The target is a 3-dehydroquinate synthase C-terminal domain-containing protein.

Target sequence: MLELESPNLHEIALDRVIAFGHSLSPTLELAPVIPLRHGHAINIDMSYFITVAARRGILTEKQRDEYHELSHRVGLSMDHDLFTEELVKKGTQAILKTRDNKQRFAIPSPYGTCQFINDISYSEMFECLKVHKELIKEKYR

Starting minibinder sequence: SEALRELRKLLKKAGSKKLARAVKNYLENGMSVEDFFDDISEVLADEFDSGDFDFYDYFFEIFILILKVIDEVIKQRQ

In silico complex, binder last:
């Protein structure tokens, strides 16, 4: 009997490839009756995790504001009414099912890099969501 | 522009012909920001599994530079 084993060398690369901007955006993109444009859903995801990174001290508030201001000037969305605590919970549950019960949320980790975290609680995610919505509403609405 | 030069340098290092072509098309053919960002997002999804792109180390910088290039084009178009 001939055994043929193909090494699966792409598992780690797949995790890296579907990182920044693709954590919650797949769930958010499909939440409205008419799906969001893909680029808007991704930018909402990225803008939110930039707020998380700044709250954690991984980015400065100046770096966070630079990204948010650029997003605003180019007309890309940074928030949505359906980007709610319920959405965050549903999106996180979908991630756990597909990522081997690990969060692996991509987060900016010093300028120009990205790393995964597995240690963000719902409490922290919901606090960051509130902070993010207040920030965007105050500065860009 | 400095942002465009740095973006092209990073894309060459990353080896993404599709992303470089998308940037060139935006600059030359007047596509909307939304269509451009959708194209980039789709190219990134397609190329995530290529295996030779050091994407995680440069992803945030690439997006910042893309936004800066878009901002420059918008200012030029007034």
């Amino acid at each position: 009997m001939l055994e043929l084993e193909s090494p699966n060398l792409h598992e780690i690369a797949l995790d890296r490839v579907i990182a920044f901007g693709h954590s919650l955006s797949p769930t958010l993109e499909l939440a409205p009756v008419i799906p969001l444009r893909h680029g808007h859903a991704i930018n909402i995801d990225m803008s939110y995790f930039i707020t998380v990174a700044a709250r954690r001290g991984i980015l400065t508030e100046k770096q966070r504001d630079e990204y948010h201001e650029l997003s605003h000037r180019v007309g890309l969305s940074m928030d949505h009414d359906l980007f709610t605590e319920e959405l965050v919970k549903k999106g996180t549950q979908a991630i756990l099912k597909t990522r081997d019960n690990k969060q692996r949320f991509a987060i900016p980790s010093p300028y120009g890099t990205c790393q995964f975290i597995n240690d963000i609680s719902y409490s922290e995610m919901f606090e960051c969501l509130k902070v993010h919505k207040e920030l965007i509403k105050e500065k860009y609405r | 522009s400095e942002a465009l030069r740095e973006l092209r340098k990073l894309l060459k290092k990353a080896g993404s012909k599709k992303l470089a072509r998308a940037v060139k098309n935006y600059l030359e053919n007047g596509m909307s920001v939304e269509d451009f960002f959708d194209d980039i997002s789709e190219v990134l999804a397609d190329e995530f599994d290529s295996g030779d792109f050091d994407f995680y180390d440069y992803f945030f910088e690439i997006f910042i530079l893309i936004l800066k290039v878009i901002d420059e084009v918008i200012k030029q178009r007034q």

All structures and effects on binding described here are computed predictions, not measurements.

## Design 1: positions 56 and 71

Next to the parent sequence (the best binder so far, here the starting one), the variant with p.Tyr56Ile and p.Asp71Val is predicted to bind about equally well. Loop residue 56 leaves target Arg16 and Phe116 and only grazes Gly112, Thr113 and Cys114. Val71, in helix 4, still touches target Arg73 but cannot form the aspartate's salt bridge. The individual effects cannot be separated, and neither mutation is kept.

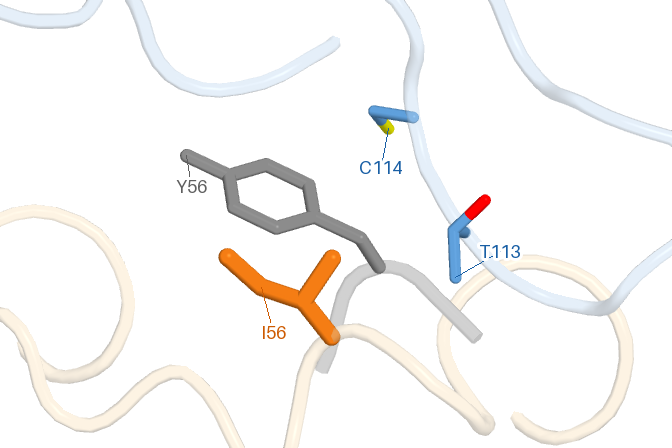
The p.Tyr56Ile site near target Thr113 and Cys114, with the old binder overlaid on the new pose (old side chain gray, new orange, target residues blue). These views use one predicted model apiece and draw its polar contacts as dashes; the text goes by what most predictions agree on, which may be fewer bonds.

## Design 2: position 57

With p.Asp57Asn, the parent sequence is predicted to be outperformed. Asp57, in a binder loop, only brushes target Gly112 and Thr113, whereas Asn57 forms a backbone-to-backbone hydrogen bond with Thr113. Binder Phe59, Phe60 and Ile64 also gain contacts, so removing the charge may let this segment settle closer. The mutation is carried forward.

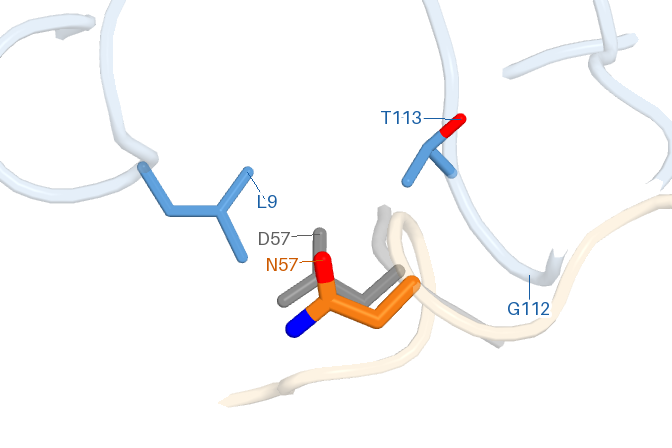
The p.Asp57Asn site with target Leu9, Gly112 and Thr113.

## Design 3: position 42

Of the parent sequence and the p.Glu42Phe variant, the better predicted binder is the parent, which stays. Glu42, in helix 3, lies just within reach of target His38, while phenylalanine finds no stable partner. An exposed position probably suits a polar side chain better.

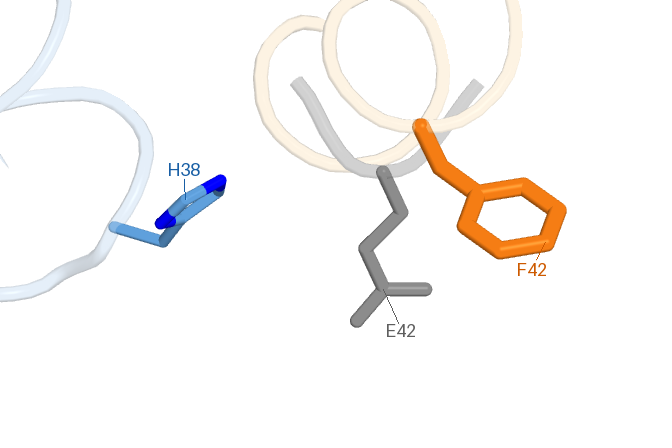
The p.Glu42Phe site with target His38.

## Design 4: position 61

Predicted affinity after p.Glu61Tyr is greatly reduced. Glu61, in helix 4, hydrogen-bonds to the backbone of target Gly112. Tyrosine merely rests against that residue, suggesting that bulk cannot replace the polar contact. Glu61 is retained.

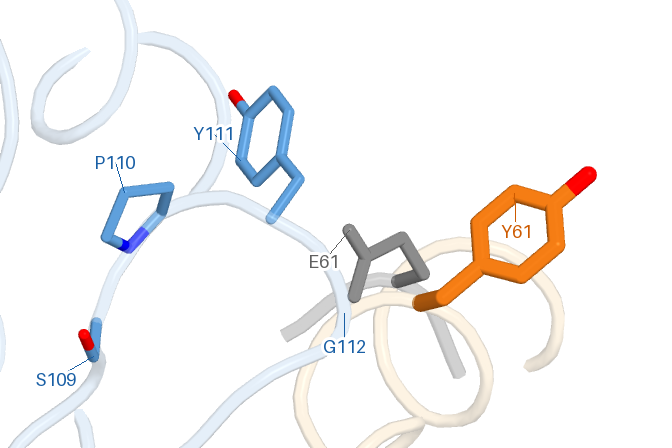
The p.Glu61Tyr site with target Ser109, Pro110, Tyr111 and Gly112.

## Design 5: position 37

The p.Phe37Gln substitution sharply reduces predicted affinity and is dropped. From helix 3, Phe37 lies against target Gly39, Ile42, Asn43 and Leu76. Glutamine reaches only Gly39 and Leu76, and its polar amide probably fills this partly hydrophobic site poorly.

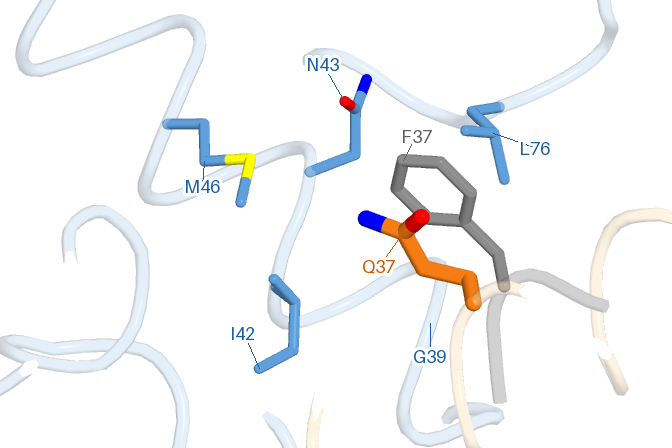
The p.Phe37Gln site with target Gly39, Ile42, Asn43, Met46 and Leu76.

## Design 6: positions 37 and 61

With p.Phe37His and p.Glu61Ala, the modelled interaction suffers severely. The variant cannot be placed reliably on the target, so its contacts are unknown. Histidine is smaller and more polar than phenylalanine, and alanine cannot make the side-chain hydrogen bond to target Gly112. Either or both could be responsible, and both are discarded.

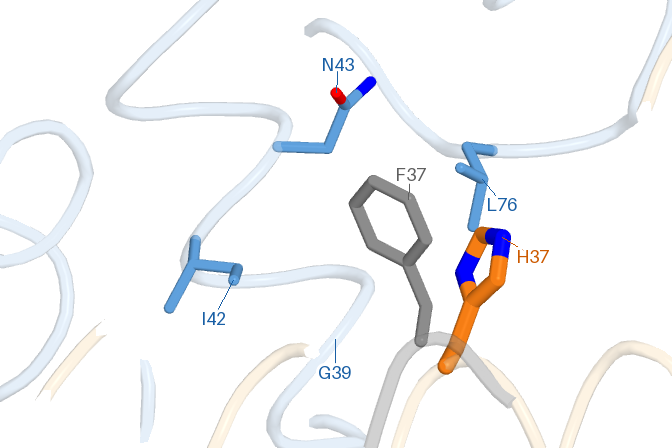
The p.Phe37His site, overlaid on the earlier pose, with target Gly39, Ile42, Asn43 and Leu76.

## Design 7: position 44

Next to the parent sequence, the p.Leu44Lys variant is predicted to bind worse, and it is set aside. Leu44, in helix 3, makes only glancing contact with target His22 and Met46, and lysine makes none that lasts. The pose shifts, costing binder Phe37, Phe48 and Phe60 contacts, although Asn57 gains one. Leucine may help support the binding face.

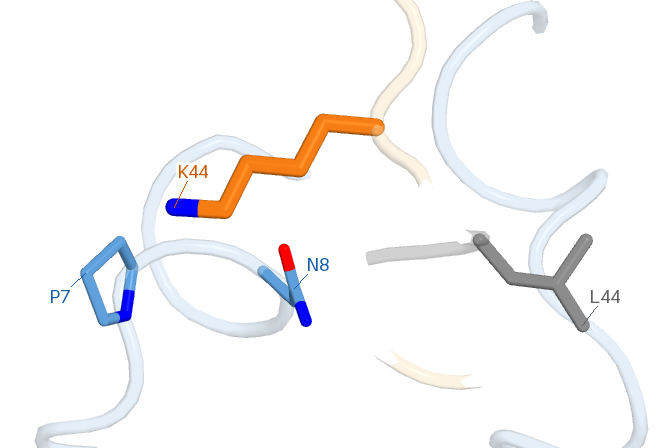
The p.Leu44Lys site with target Pro7 and Asn8, the old binder overlaid on the new pose.

## Design 8: position 41

If p.Ser41Val goes ahead, the parent sequence is expected to be surpassed. This helix 3 position gives up a hydrogen bond to target His38 but stays against Ile42, a natural partner for nonpolar valine. Binder Glu42 now hydrogen-bonds to target His22 and His38, which may also contribute. The variant becomes the parent sequence.

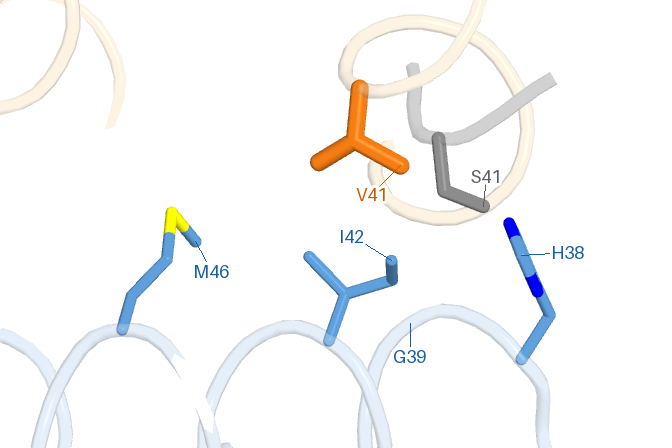
The p.Ser41Val site with target His38, Gly39, Ile42 and Met46.

## Design 9: position 67

Between the parent sequence and the p.Leu67Asp variant, the prediction strongly favors the parent. Leu67, in helix 4, nestles against target Tyr67 and Leu70, while the variant has no trustworthy bound arrangement. Burying a charge on this hydrophobic surface is probably costly, and leucine stays.

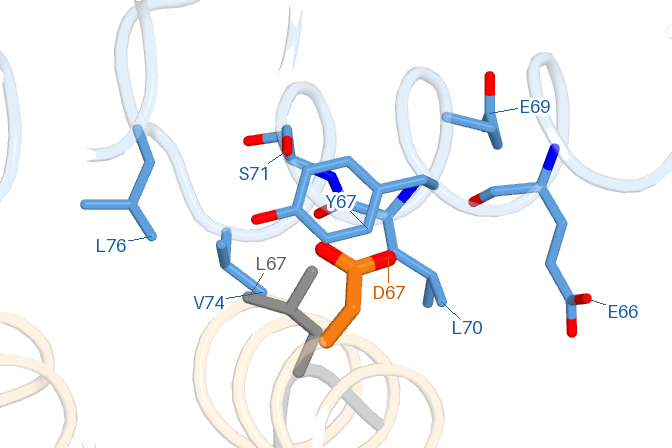
The p.Leu67Asp site, overlaid on the earlier pose, with target Glu66, Tyr67, Glu69, Leu70, Ser71, Val74 and Leu76.

## Design 10: position 50

Computed affinity after p.Ser50Asp is much lower, and the mutation is rejected. Neither side chain at this helix 3 position consistently touches the target. Binder Glu42 loses its bonds to target His22 and His38, but local contacts do not explain why.

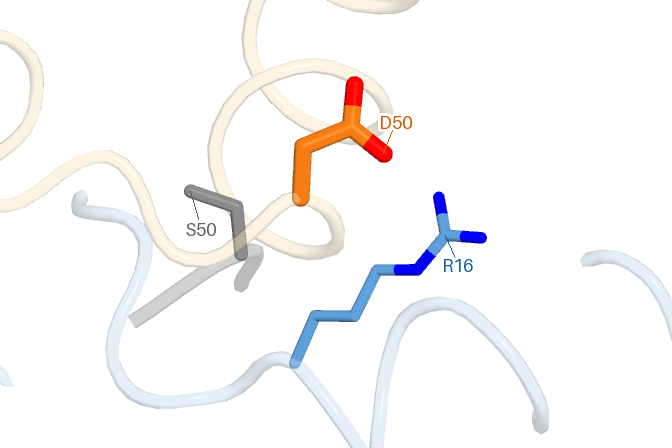
The p.Ser50Asp site with target Arg16.

## Design 11: position 63

The p.Phe63Tyr substitution lowers predicted affinity and is not kept. Phe63, in helix 4, contacts target Phe20 and Met46. Tyrosine keeps Met46 and hydrogen-bonds to Asn43, but loses Phe20, while binder Phe37 loses Asn43. The new bond apparently does not repay the disturbed packing.

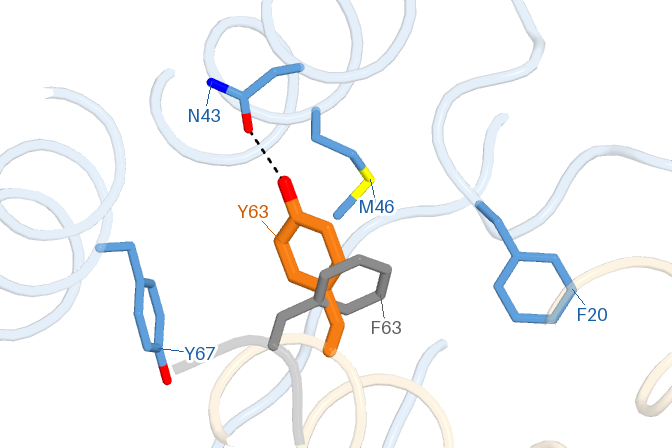
The p.Phe63Tyr site with target Phe20, Asn43, Met46 and Tyr67.

## Design 12: positions 56 and 63

The predicted interaction benefits from p.Tyr56Glu and p.Phe63Leu together. Residue 56 lets go of target Phe116 without finding a steady replacement. Leu63 keeps target Phe20 and trades Met46 for Tyr67. As the pose shifts, binder Asp38 exchanges its bonds to target Arg37 and Gly39 for contact with Ile42, and binder Val33 reaches target Val74. A smaller hydrophobic residue may allow this reseating, but neither mutation can be credited alone. Both join the parent sequence.

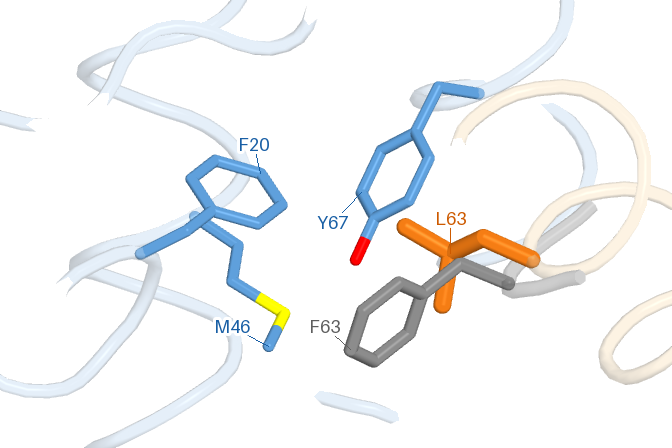
The p.Phe63Leu site with target Phe20, Met46 and Tyr67.

## Design 13: position 58

Compared with the parent sequence, the p.Tyr58Arg variant is predicted to bind about as well. Tyr58, in a binder loop, covers target Pro110, Tyr111 and Gly112, whereas arginine only skims Gly112. The backbone hydrogen bond to Gly112 passes from binder Phe59 to Asn57, perhaps helping the loop compensate. The parent is unchanged.

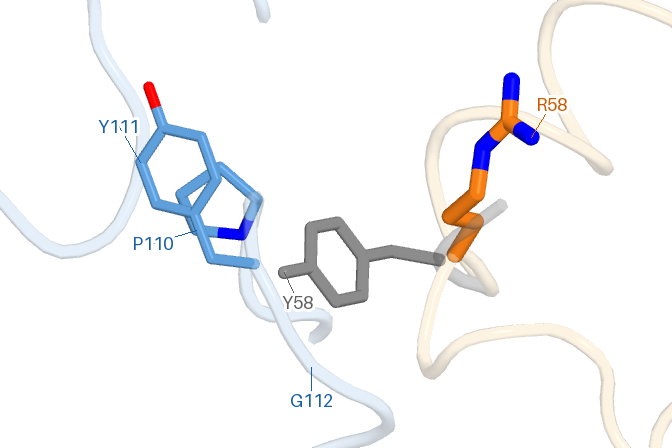
The p.Tyr58Arg site with target Pro110, Tyr111 and Gly112.

## Design 14: positions 60 and 74

If p.Phe60Tyr and p.Ile74Val go ahead, the parent sequence is expected to be much the better binder. Both lie in helix 4. Tyr60 keeps target Ile50, Tyr67 and Pro108 but loses Leu59 and Gln63, and the shortened residue 74 no longer holds target Val74. A hydroxyl in a largely nonpolar pocket, reduced reach, or both may be to blame. Neither mutation is adopted.

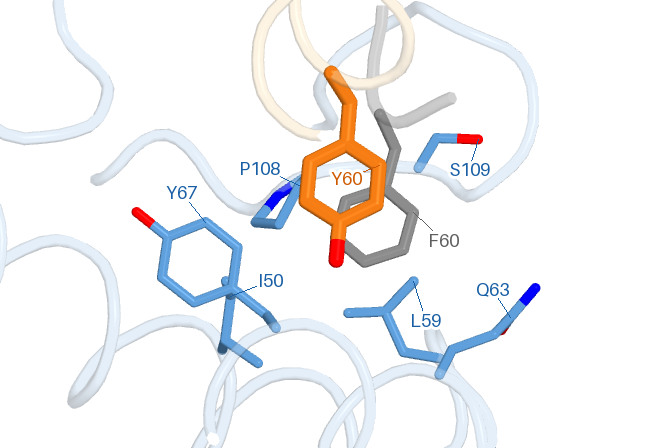
The p.Phe60Tyr site with target Ile50, Leu59, Gln63, Tyr67, Pro108 and Ser109.

## Design 15: position 37

Of the parent sequence and the p.Phe37Leu variant, the parent is by far the better predicted binder and is retained. Phe37 now spans target Asn43, Met46 and Leu76, but leucine reaches only Leu76. The pose moves, and binder Asp46 and Asp49 lose their salt bridges to target Arg16. Given the glutamine result too, the site seems to need the ring's size and shape as well as hydrophobicity.

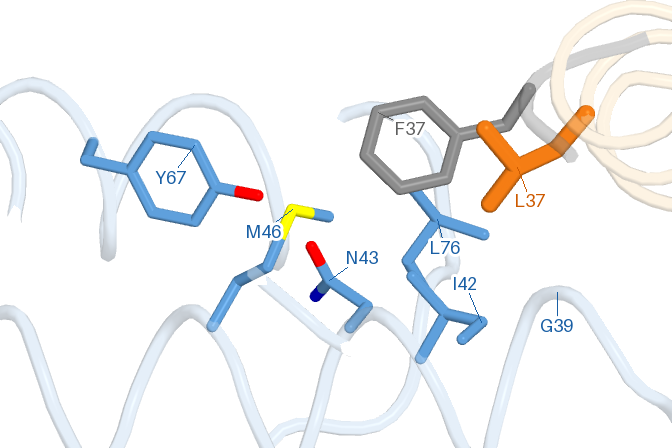
The p.Phe37Leu site with target Gly39, Ile42, Asn43, Met46, Tyr67 and Leu76.

## Design 16: position 59

Predicted affinity after p.Phe59Leu is reduced. Phe59, in helix 4, touches target Val17, Phe20, Thr113 and Cys114, and its backbone hydrogen-bonds to that of Gly112. Leucine keeps only Phe20, probably being too small to bridge these surfaces. Phenylalanine stays.

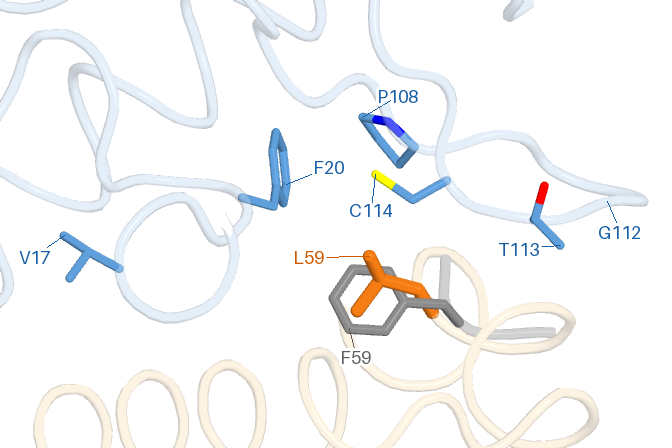
The p.Phe59Leu site with target Val17, Phe20, Pro108, Gly112, Thr113 and Cys114.

## Design 17: position 58

The p.Tyr58His substitution is roughly neutral for predicted affinity and is not adopted. Histidine preserves the contacts with target Pro110, Tyr111 and Gly112 and adds a hydrogen bond to the Gly112 backbone, while binder Asp46 loses its salt bridge to target Arg16. As with arginine, the position appears tolerant.

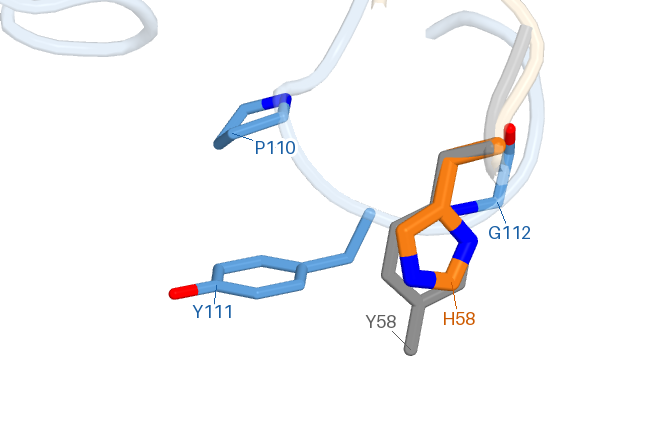
The p.Tyr58His site with target Pro110, Tyr111 and Gly112.

## What the predictions favor

The best binder overall is design 12, carrying p.Ser41Val, p.Tyr56Glu, p.Asp57Asn and p.Phe63Leu. It is predicted to bind far better than the starting sequence, with a confidently modelled interface.

Final sequence: SEALRELRKLLKKAGSKKLARAVKNYLENGMSVEDFFDDIVEVLADEFDSGDFDFENYFFEILILILKVIDEVIKQRQ

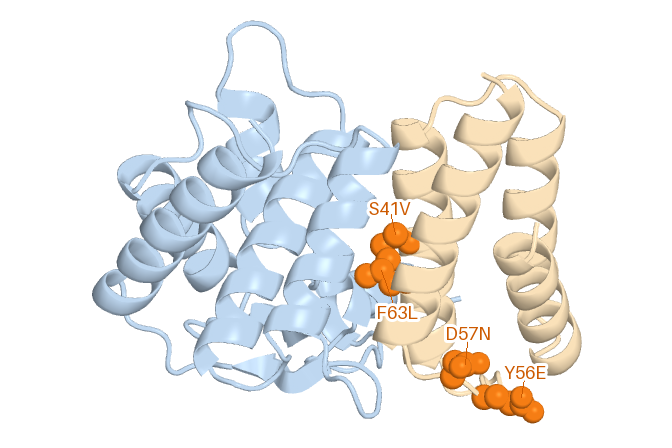
The final complex, with the target pale blue, the binder pale orange and the mutated side chains as orange spheres.

The predictions favor a hydrophobic face on binder helices 3 and 4. Phenylalanine suits position 37, against target Met46 and Leu76, and position 59, against target Val17 and Phe20. Leu67 suits target Tyr67 and Leu70. Phe60 and Ile74 are worth keeping, though tested only together. Valine is favored over serine at 41, neutral asparagine over aspartate at 57, and leucine at 63 when paired with Glu56.

Around that core, the predictions favor glutamate over an aromatic ring at 42 and 61, while position 58 accepts tyrosine, histidine or arginine. Binder Asp46 and Asp49 complement target Arg16 but were not tested directly. The changes to avoid are smaller side chains at 37 or 59, a hydroxyl on the ring at 63, lysine at 44, and aspartate at 50 or 67.